# Antibody variants against ribosomal protein bL17

The starting design was an antibody Fv modeled against bL17, a protein of the bacterial large ribosomal subunit.

Target sequence: MSDLRKLGRRTDHRNAMLRNLVQSLLENGRIITSVTRAKEAQKLAEKMITLAKRGDLHARRQALAYIYNNDVVEKLFDEYGPQYKERNGGYTRVLKMGPRRGDATEMAILELV

Starting design: VH: QVQLQESGPGLVKPSETLSLTCTVSGFSMRYRALHWVRQAPGKGLEWLGVIAVLYGPEYNTPFTSRLTISVDTSKNQFSLKLSSVTAADTAVYYCARDTPPYLAHWGQGTLVTVSS VL: EIVLTQSPDFQSVTPKEKVTITCRASQSVDNYLHWYQQKPDQSPKLLIKHASTRASGIPSRFSGSGSGTDFTLTINSLEAEDAATYYCQQIRLLVTTFGQGTKLEIK

Structure prediction before any mutation:
């Protein structure tokens, strides 16, 4: 495990990037990023919306541990929780855009339904 | 509060390049896109193109050879350059931010006249 | 690629009447069809999003319907301030198309 320290640092950077994407999605309703990142952020964002539908103190604490911006957490619980109360999953969608110019990274739109 | 404001010269000579800037505030540009739309006097809305900061530009087909859309995140600015202009390019030019999947935030527009 | 064709191009209408404007897409756009109102010397204003949902602050006399390729904007009881040009727009990804517009005038 000669690269354990490098792997741990990359995992922390990736986790911070995913947290920022989820916060940006919930704040703005729509983001543009790579397909891989969009699909990863999608799973985490839908977990956050499920917490908001539950709405209890434990769920709010879990969301606060993940999302740093308290205004975004308030929006999550006050707006999205009620908005998606009658829906069971499928709160977001990923729309593929194709490769961007330059590095040909496959890009996507991640948005709230 | 989201704000968009177009700026640039109101008069451009034929064959020259039209340059406009859209200055934005009230949102993070990084994961978003901005559209340019124009309207010739008495005519309908004509979509010119879009730029997403992380994806790049897309242009309406008739404009692909003359149009450049760019972004400068340090200045909160999107730019439009349209080369080889003629009188047909006289229009009000709008910038608008995508509010998915529609355009709810528009600038007030700036008239550009192409004339000798 | 996607062409939006509005009908009619122009209509002169009497206040309090029902007005119907159509938009036909050359291929399916699902519900990614939006309607805008533009009064003279103003920026376009969003009326209807996702084919049928009124934007914030839009009076209930405006309604939208349709999906796929055929869409309708309805003004149930026209008022004088509704004299404007109306545009449909499709945008599912970043690339968009506007219809050619429908101008309404009050008799």
């Amino acid at each position: 495990m000669s690269d354990l320290r490098k792997l741990g640092r990359r995992t922390d950077h990736r986790n911070a990037m995913l947290r920022n994407l989820v916060q940006s999605l919930l704040e703005n309703g729509r983001i543009i990023t790579s397909v891989t990142r969009a699909k990863e952020a999608q799973k985490l964002a839908e977990k956050m919306i499920t917490l908001a539908k539950r709405g209890d103190l434990h769920a709010r604490r879990q969301a606060l541990a993940y999302i740093y911006n308290n205004d975004v957490v308030e929006k999550l619980f006050d707006e999205y929780g009620p908005q998606y109360k009658e829906r069971n999953g499928g709160y977001t969608r990923v729309l593929k855009m194709g490769p961007r110019r330059g590095d040909a990274t496959e890009m996507a739109i991640l948005e709230l339904v | 509060q989201v704000q968009l404001q177009e700026s640039g010269p109101g008069l451009v000579k034929p064959s020259e390049t039209l340059s406009l800037t859209c200055t934005v505030s009230g949102f993070s540009m990084r994961y978003r896109a901005l559209h340019w739309v124009r309207q010739a006097p008495g005519k309908g809305l004509e979509w010119l193109g879009v730029i997403a900061v992380l994806y790049g530009p897309e242009y309406n087909t008739p404009f692909t050879s003359r149009l450049t859309i760019s972004v400068d995140t340090s200045k909160n600015q999107f730019s439009l350059k349209l080369s080889s202009v003629t009188a047909a390019d006289t229009a009000v030019y709008y910038c608008a931010r995508d509010t998915p999947p529609y355009l709810a935030h528009w600038g007030q527009g700036t008239l550009v006249t192409v004339s000798s | 690629e996607i062409v939006l064709t509005q009908s009619p191009d122009f209509q002169s209408v009497t206040p309090k009447e029902k007005v119907t404007i159509t938009c036909r897409a050359s291929q399916s756009v699902d519900n990614y069809l939006h309607w805008y109102q533009q009064k003279p010397d103003q920026s376009p204003k969003l009326l209807i999003k996702h084919a049928s949902t009124r934007a914030s602050g839009i009076p209930s006399r405006f309604s939208g319907s349709g999906s796929g390729t055929d869409f309708t904007l309805t003004i149930n009881s026209l008022e004088a301030e509704d004299a404007a040009t109306y545009y449909c727009q499709q945008i599912r990804l970043l690339v968009t198309t506007f219809g050619q517009g429908t101008k309404l005038e009050i008799k």

Numbering runs sequentially along each chain, and antibody residues are labeled heavy or light. Heavy Tyr31 rested against target Leu21, Ser24 and Ile31, while heavy Asp98 formed a salt bridge with target Arg30. Heavy Tyr55, light Leu93 and light Leu94 covered a largely nonpolar strand surface around target Met97. All structures and outcomes here were computed, not measured, with each effect judged at the predicted interface.

## Variant 1

Model output for heavy tyrosine 55 to serine with light arginine 92 to leucine showed severely impaired binding, and the start remained the working design. The variant could not be placed reliably. Heavy Tyr55 had lain against target Met97, Arg100 and Met107, which serine may be too small to cover, but neither mutation was tested alone.

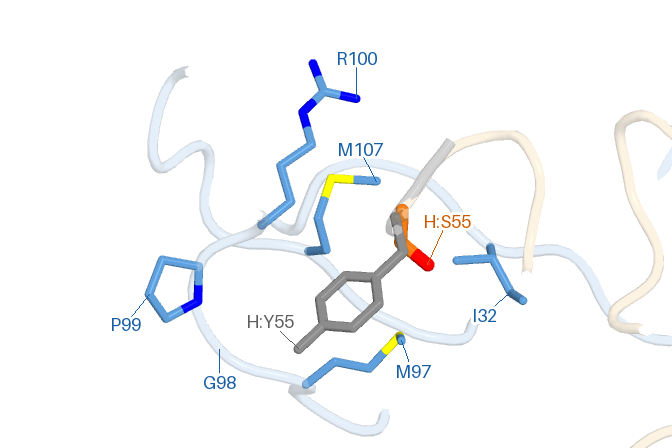
Heavy tyrosine 55 to serine, overlaid on the earlier pose near target Met97, Arg100 and Met107, with the old side chain gray, the new orange and target residues blue. Here and below, any dashes link polar atoms that lie close in one sampled model; the text follows the consensus of the predictions, so the two can differ.

## Variant 2

The mutation modeled here was light tyrosine 32 to lysine, and it appeared to leave binding essentially unaffected. Tyrosine had touched and hydrogen-bonded to target Arg93, whereas lysine put a like charge beside it. The contacts do not explain why this was tolerated. The mutation was not kept.

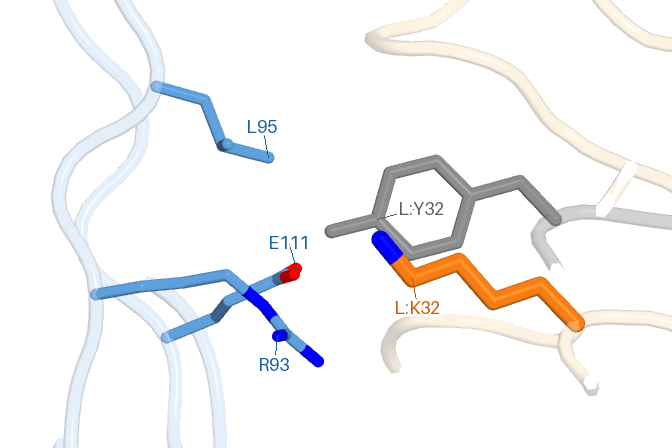
Light tyrosine 32 to lysine, with target Arg93, Leu95 and Glu111.

## Variant 3

Engineered into the working design, heavy tyrosine 31 to methionine and heavy alanine 52 to phenylalanine loosened predicted binding and were dropped. No dependable pose emerged. Methionine removed the ring that had met target Leu21 and Ile31, and phenylalanine added bulk where alanine had grazed target Ile32. Either could have been responsible.

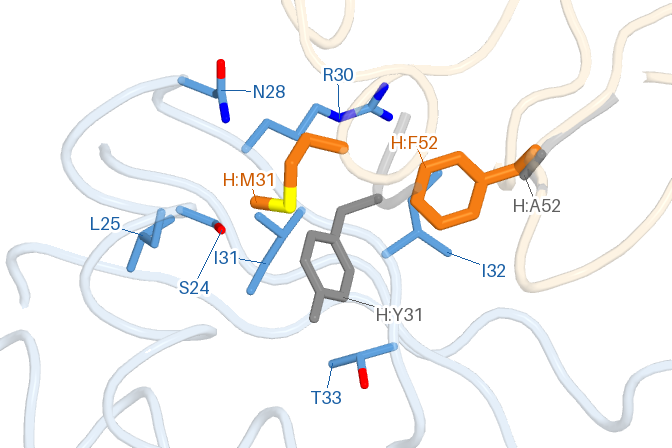
Heavy tyrosine 31 to methionine and alanine 52 to phenylalanine, overlaid on the earlier pose near target Ser24, Ile31 and Ile32.

## Variant 4

Judged against the working design, heavy tyrosine 55 to arginine with light arginine 92 to valine conferred no clear change in predicted binding and was not retained. Heavy Arg55 reproduced tyrosine's packing and its hydrogen bond to the target Met97 backbone, suggesting that a long side chain can replace the ring. Light Val92 added a backbone hydrogen bond to target Arg30, while some contacts elsewhere lapsed.

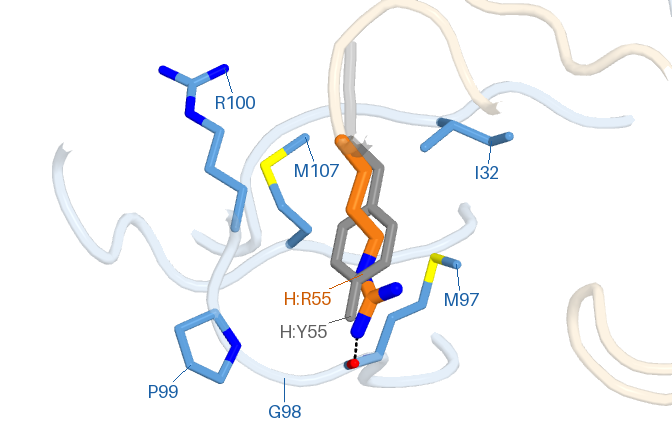
Heavy tyrosine 55 to arginine, with target Met97, Arg100 and Met107.

## Variant 5

Model output for heavy leucine 54 to tyrosine with light leucine 93 to isoleucine indicated much weaker binding, so both were discarded. The pose was uncertain. Heavy Leu54 had bonded through its backbone to target Arg100, and light Leu93 had nestled against target Leu95, Met97 and Ile109. The larger ring or the altered branching may have fitted poorly.

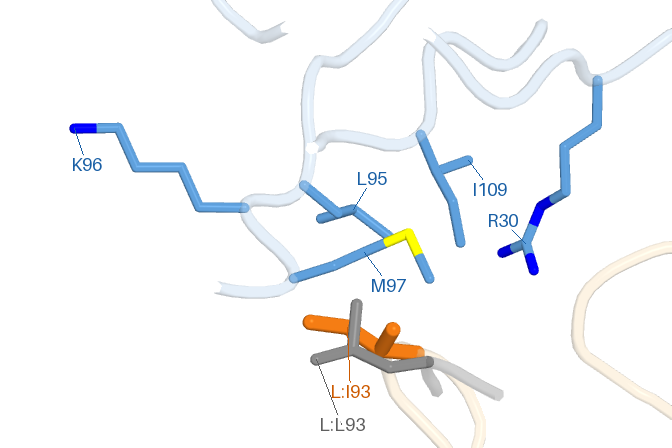
Light leucine 93 to isoleucine, with target Leu95, Met97 and Ile109.

## Variant 6

This model carried heavy proline 100 to histidine, which appeared to enhance binding and entered the working design. Proline had leaned on target Arg30. Histidine instead reached target Gly29 and Glu111 and hydrogen-bonded to the target Leu112 backbone, something a proline side chain cannot do. Removing proline may also have let the loop settle differently.

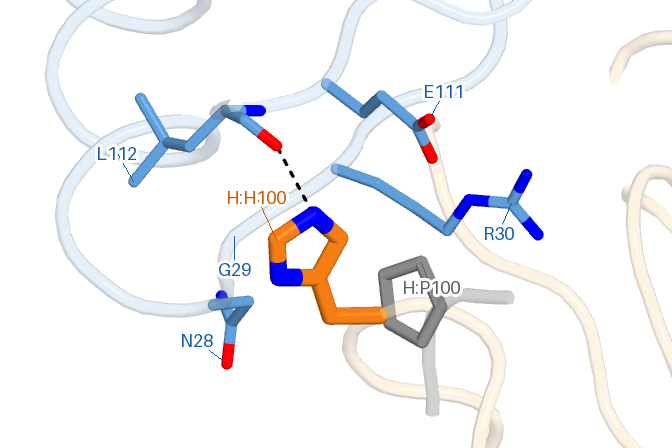
Heavy proline 100 to histidine, with target Gly29, Arg30, Glu111 and Leu112.

## Variant 7

Introduced together, heavy arginine 32 to lysine and heavy histidine 100 to serine tightened predicted binding, and both were carried forward. Heavy Lys32 stayed against target Asn28 but traded a hydrogen bond there for a salt bridge with target Glu27. Serine kept only the contact with target Gly29. The new charge pair, along with packing gained by heavy Ala52 on target Ile32, may have outweighed histidine's lost contacts.

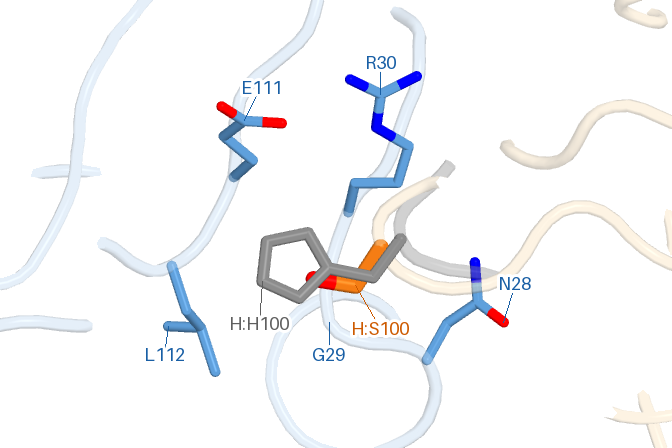
Heavy histidine 100 to serine, with target Gly29, Glu111 and Leu112.

## Variant 8

Compared with the working design, heavy aspartate 98 to alanine with heavy serine 100 to asparagine diminished predicted binding and was set aside. Heavy Ala98 lost the salt bridge with target Arg30 and a backbone hydrogen bond to target Asn28, and heavy Lys32 parted from target Glu27. Asparagine's added contact with target Arg30 apparently did not compensate.

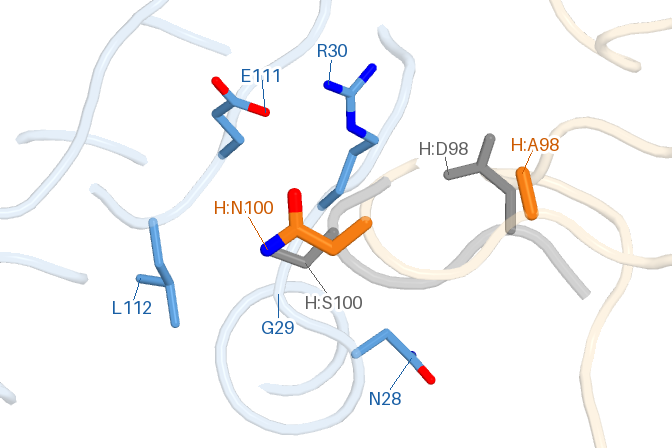
Heavy serine 100 to asparagine and aspartate 98 to alanine, with target Asn28, Gly29 and Arg30.

## Variant 9

Model output for heavy leucine 54 to glutamate with heavy tyrosine 55 to threonine showed roughly unaltered binding, and the working design stood. Of tyrosine's target partners, threonine retained only Met107. Glutamate gained a salt bridge with target Arg100 and packing against target Ile32, plausibly offsetting the missing ring.

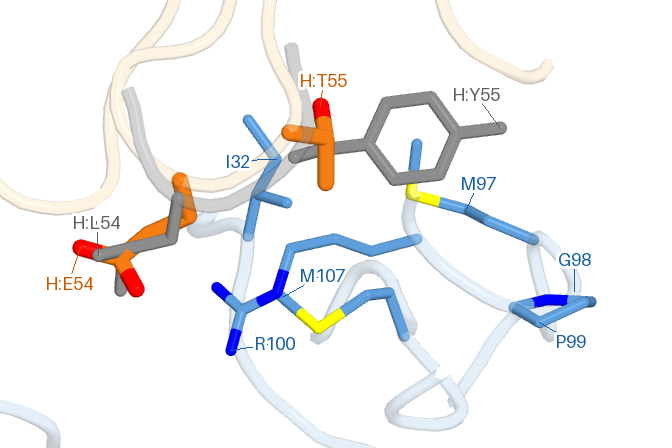
Heavy tyrosine 55 to threonine and leucine 54 to glutamate, with target Ile32, Arg100 and Met107.

## Variant 10

Modeled next were heavy aspartate 98 to leucine and light isoleucine 91 to aspartate, which appeared to impair binding and were not kept. Leucine made no lasting target contact, and heavy Lys32 lost its pairing with target Glu27. Light Asp91 took over the salt bridge with target Arg30, so the location of the acid may matter as well as its charge.

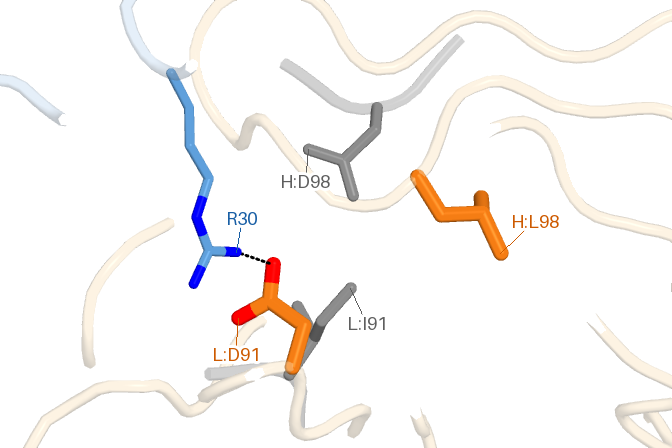
Heavy aspartate 98 to leucine and light isoleucine 91 to aspartate, with target Arg30.

## Variant 11

Built into the working design, heavy alanine 33 to aspartate and heavy tyrosine 55 to glutamate greatly loosened predicted binding and were rejected. The model found no convincing placement. Alanine had just brushed target Ile32, and tyrosine had covered target Met97 and Met107. Burying acids against such nonpolar groups would probably be costly.

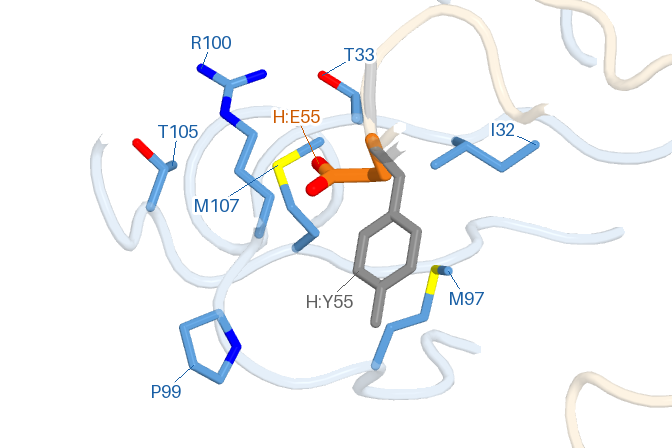
Heavy tyrosine 55 to glutamate, overlaid on the earlier pose near target Ile32, Met97 and Met107.

## Variant 12

Judged against the working design, heavy aspartate 98 to lysine with heavy serine 100 to asparagine conferred sharply diminished predicted binding and was dropped. No pose was trustworthy. Variant 8 differed only in having alanine at heavy 98 and suffered less, which suggests that lysine was repelled by target Arg30, aspartate's former partner.

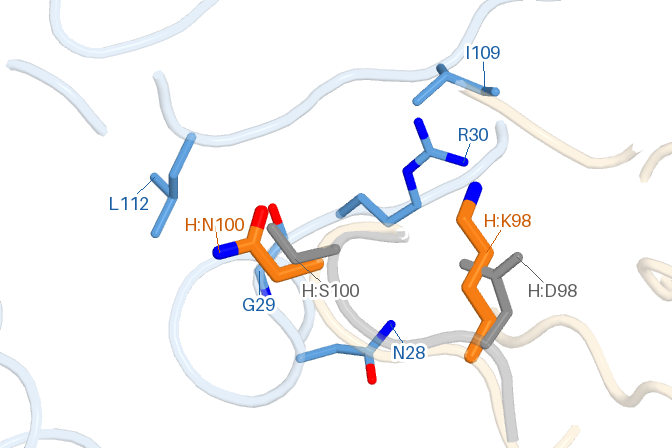
Heavy serine 100 to asparagine and aspartate 98 to lysine, overlaid on the earlier pose near target Asn28, Gly29 and Arg30.

## Variant 13

Model output for heavy proline 101 to threonine with light tyrosine 32 to lysine showed improved binding, and both joined the working design. Threonine kept proline's contact with target Arg30, while heavy Ser100 gained a backbone-to-backbone hydrogen bond with target Asn28. Light Lys32 exchanged hydrogen bonds to target Arg93 and Glu111 for one to the target Leu112 backbone, despite lying near the positive target Arg93. That lysine was neutral in variant 2, so the gain may reflect the threonine or the changed surroundings.

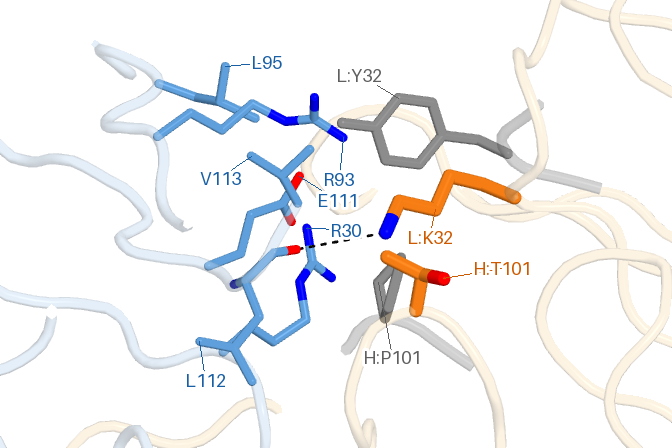
Light tyrosine 32 to lysine and heavy proline 101 to threonine, with target Arg30, Arg93 and Leu112.

## Variant 14

Here the modeled mutation was heavy alanine 33 to leucine, and it appeared to impair binding, so alanine stayed. Leucine only skimmed target Arg30 and Ile32, while heavy Lys32 and heavy Arg97 both lost salt bridges with target Glu27. The extra bulk probably shifted neighboring loops.

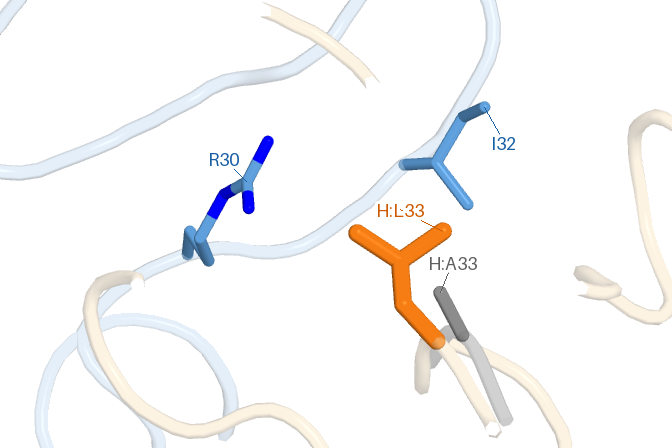
Heavy alanine 33 to leucine, with target Arg30 and Ile32.

## Variant 15

Engineered into the working design, heavy threonine 99 to tyrosine roughly preserved predicted binding and was not adopted. Tyrosine replaced a hydrogen bond to target Asn28 with packing against target Glu27 and Asn28 and a hydrogen bond to target Lys75. Heavy Arg97 lost its salt bridge with target Glu27, perhaps canceling those gains.

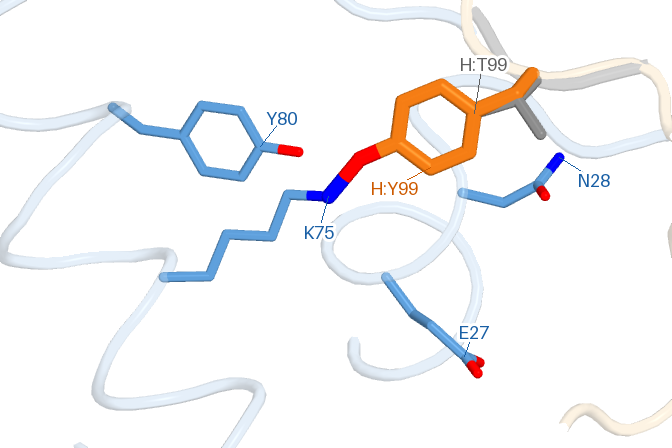
Heavy threonine 99 to tyrosine, with target Glu27, Asn28 and Lys75.

## Variant 16

Relative to the working design, heavy tyrosine 31 to phenylalanine with heavy aspartate 98 to glycine conferred far weaker predicted binding and was discarded. The pose was unresolved. Phenylalanine removed only a hydroxyl from the ring beside target Leu21 and Ile31, whereas glycine removed the acid paired with target Arg30. The latter seems the likelier cause, though it was not isolated.

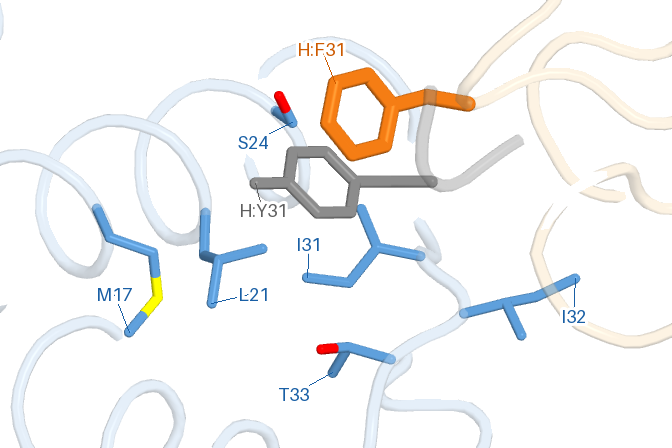
Heavy tyrosine 31 to phenylalanine, with target Leu21, Ser24 and Ile31.

## The final design and what the predictions favor

Variant 13 was the best overall, with predicted binding far better than the start. It carried heavy Lys32, heavy Ser100, heavy Thr101 and light Lys32.

Final design: VH: QVQLQESGPGLVKPSETLSLTCTVSGFSMRYKALHWVRQAPGKGLEWLGVIAVLYGPEYNTPFTSRLTISVDTSKNQFSLKLSSVTAADTAVYYCARDTSTYLAHWGQGTLVTVSS VL: EIVLTQSPDFQSVTPKEKVTITCRASQSVDNKLHWYQQKPDQSPKLLIKHASTRASGIPSRFSGSGSGTDFTLTINSLEAEDAATYYCQQIRLLVTTFGQGTKLEIK

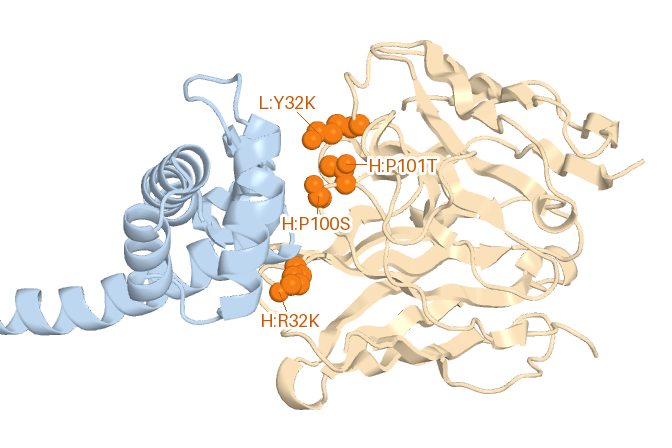
The whole final complex, with the target pale blue, the antibody pale orange and side chains that differ from the start as orange spheres.

The predictions favored polar partners along target residues 27 to 30. These were an acid at heavy 98 for target Arg30, bases at heavy 32 and 97 for target Glu27, and small polar residues in place of proline at heavy 100 and 101. They also favored covering the nonpolar surfaces, with heavy Tyr31 on target Leu21 and Ile31, and light Leu93 and Leu94 across target Leu95, Met97 and Ile109. Heavy 55 suited a long side chain such as tyrosine or arginine, although threonine was tolerated alongside heavy Glu54.

The models argued against replacing heavy Asp98, especially with a base, and against enlarging heavy Ala33. Acids at both heavy 33 and 55, or aromatic rings at heavy 52 or 54, also looked unfavorable, though that evidence came only from paired mutations.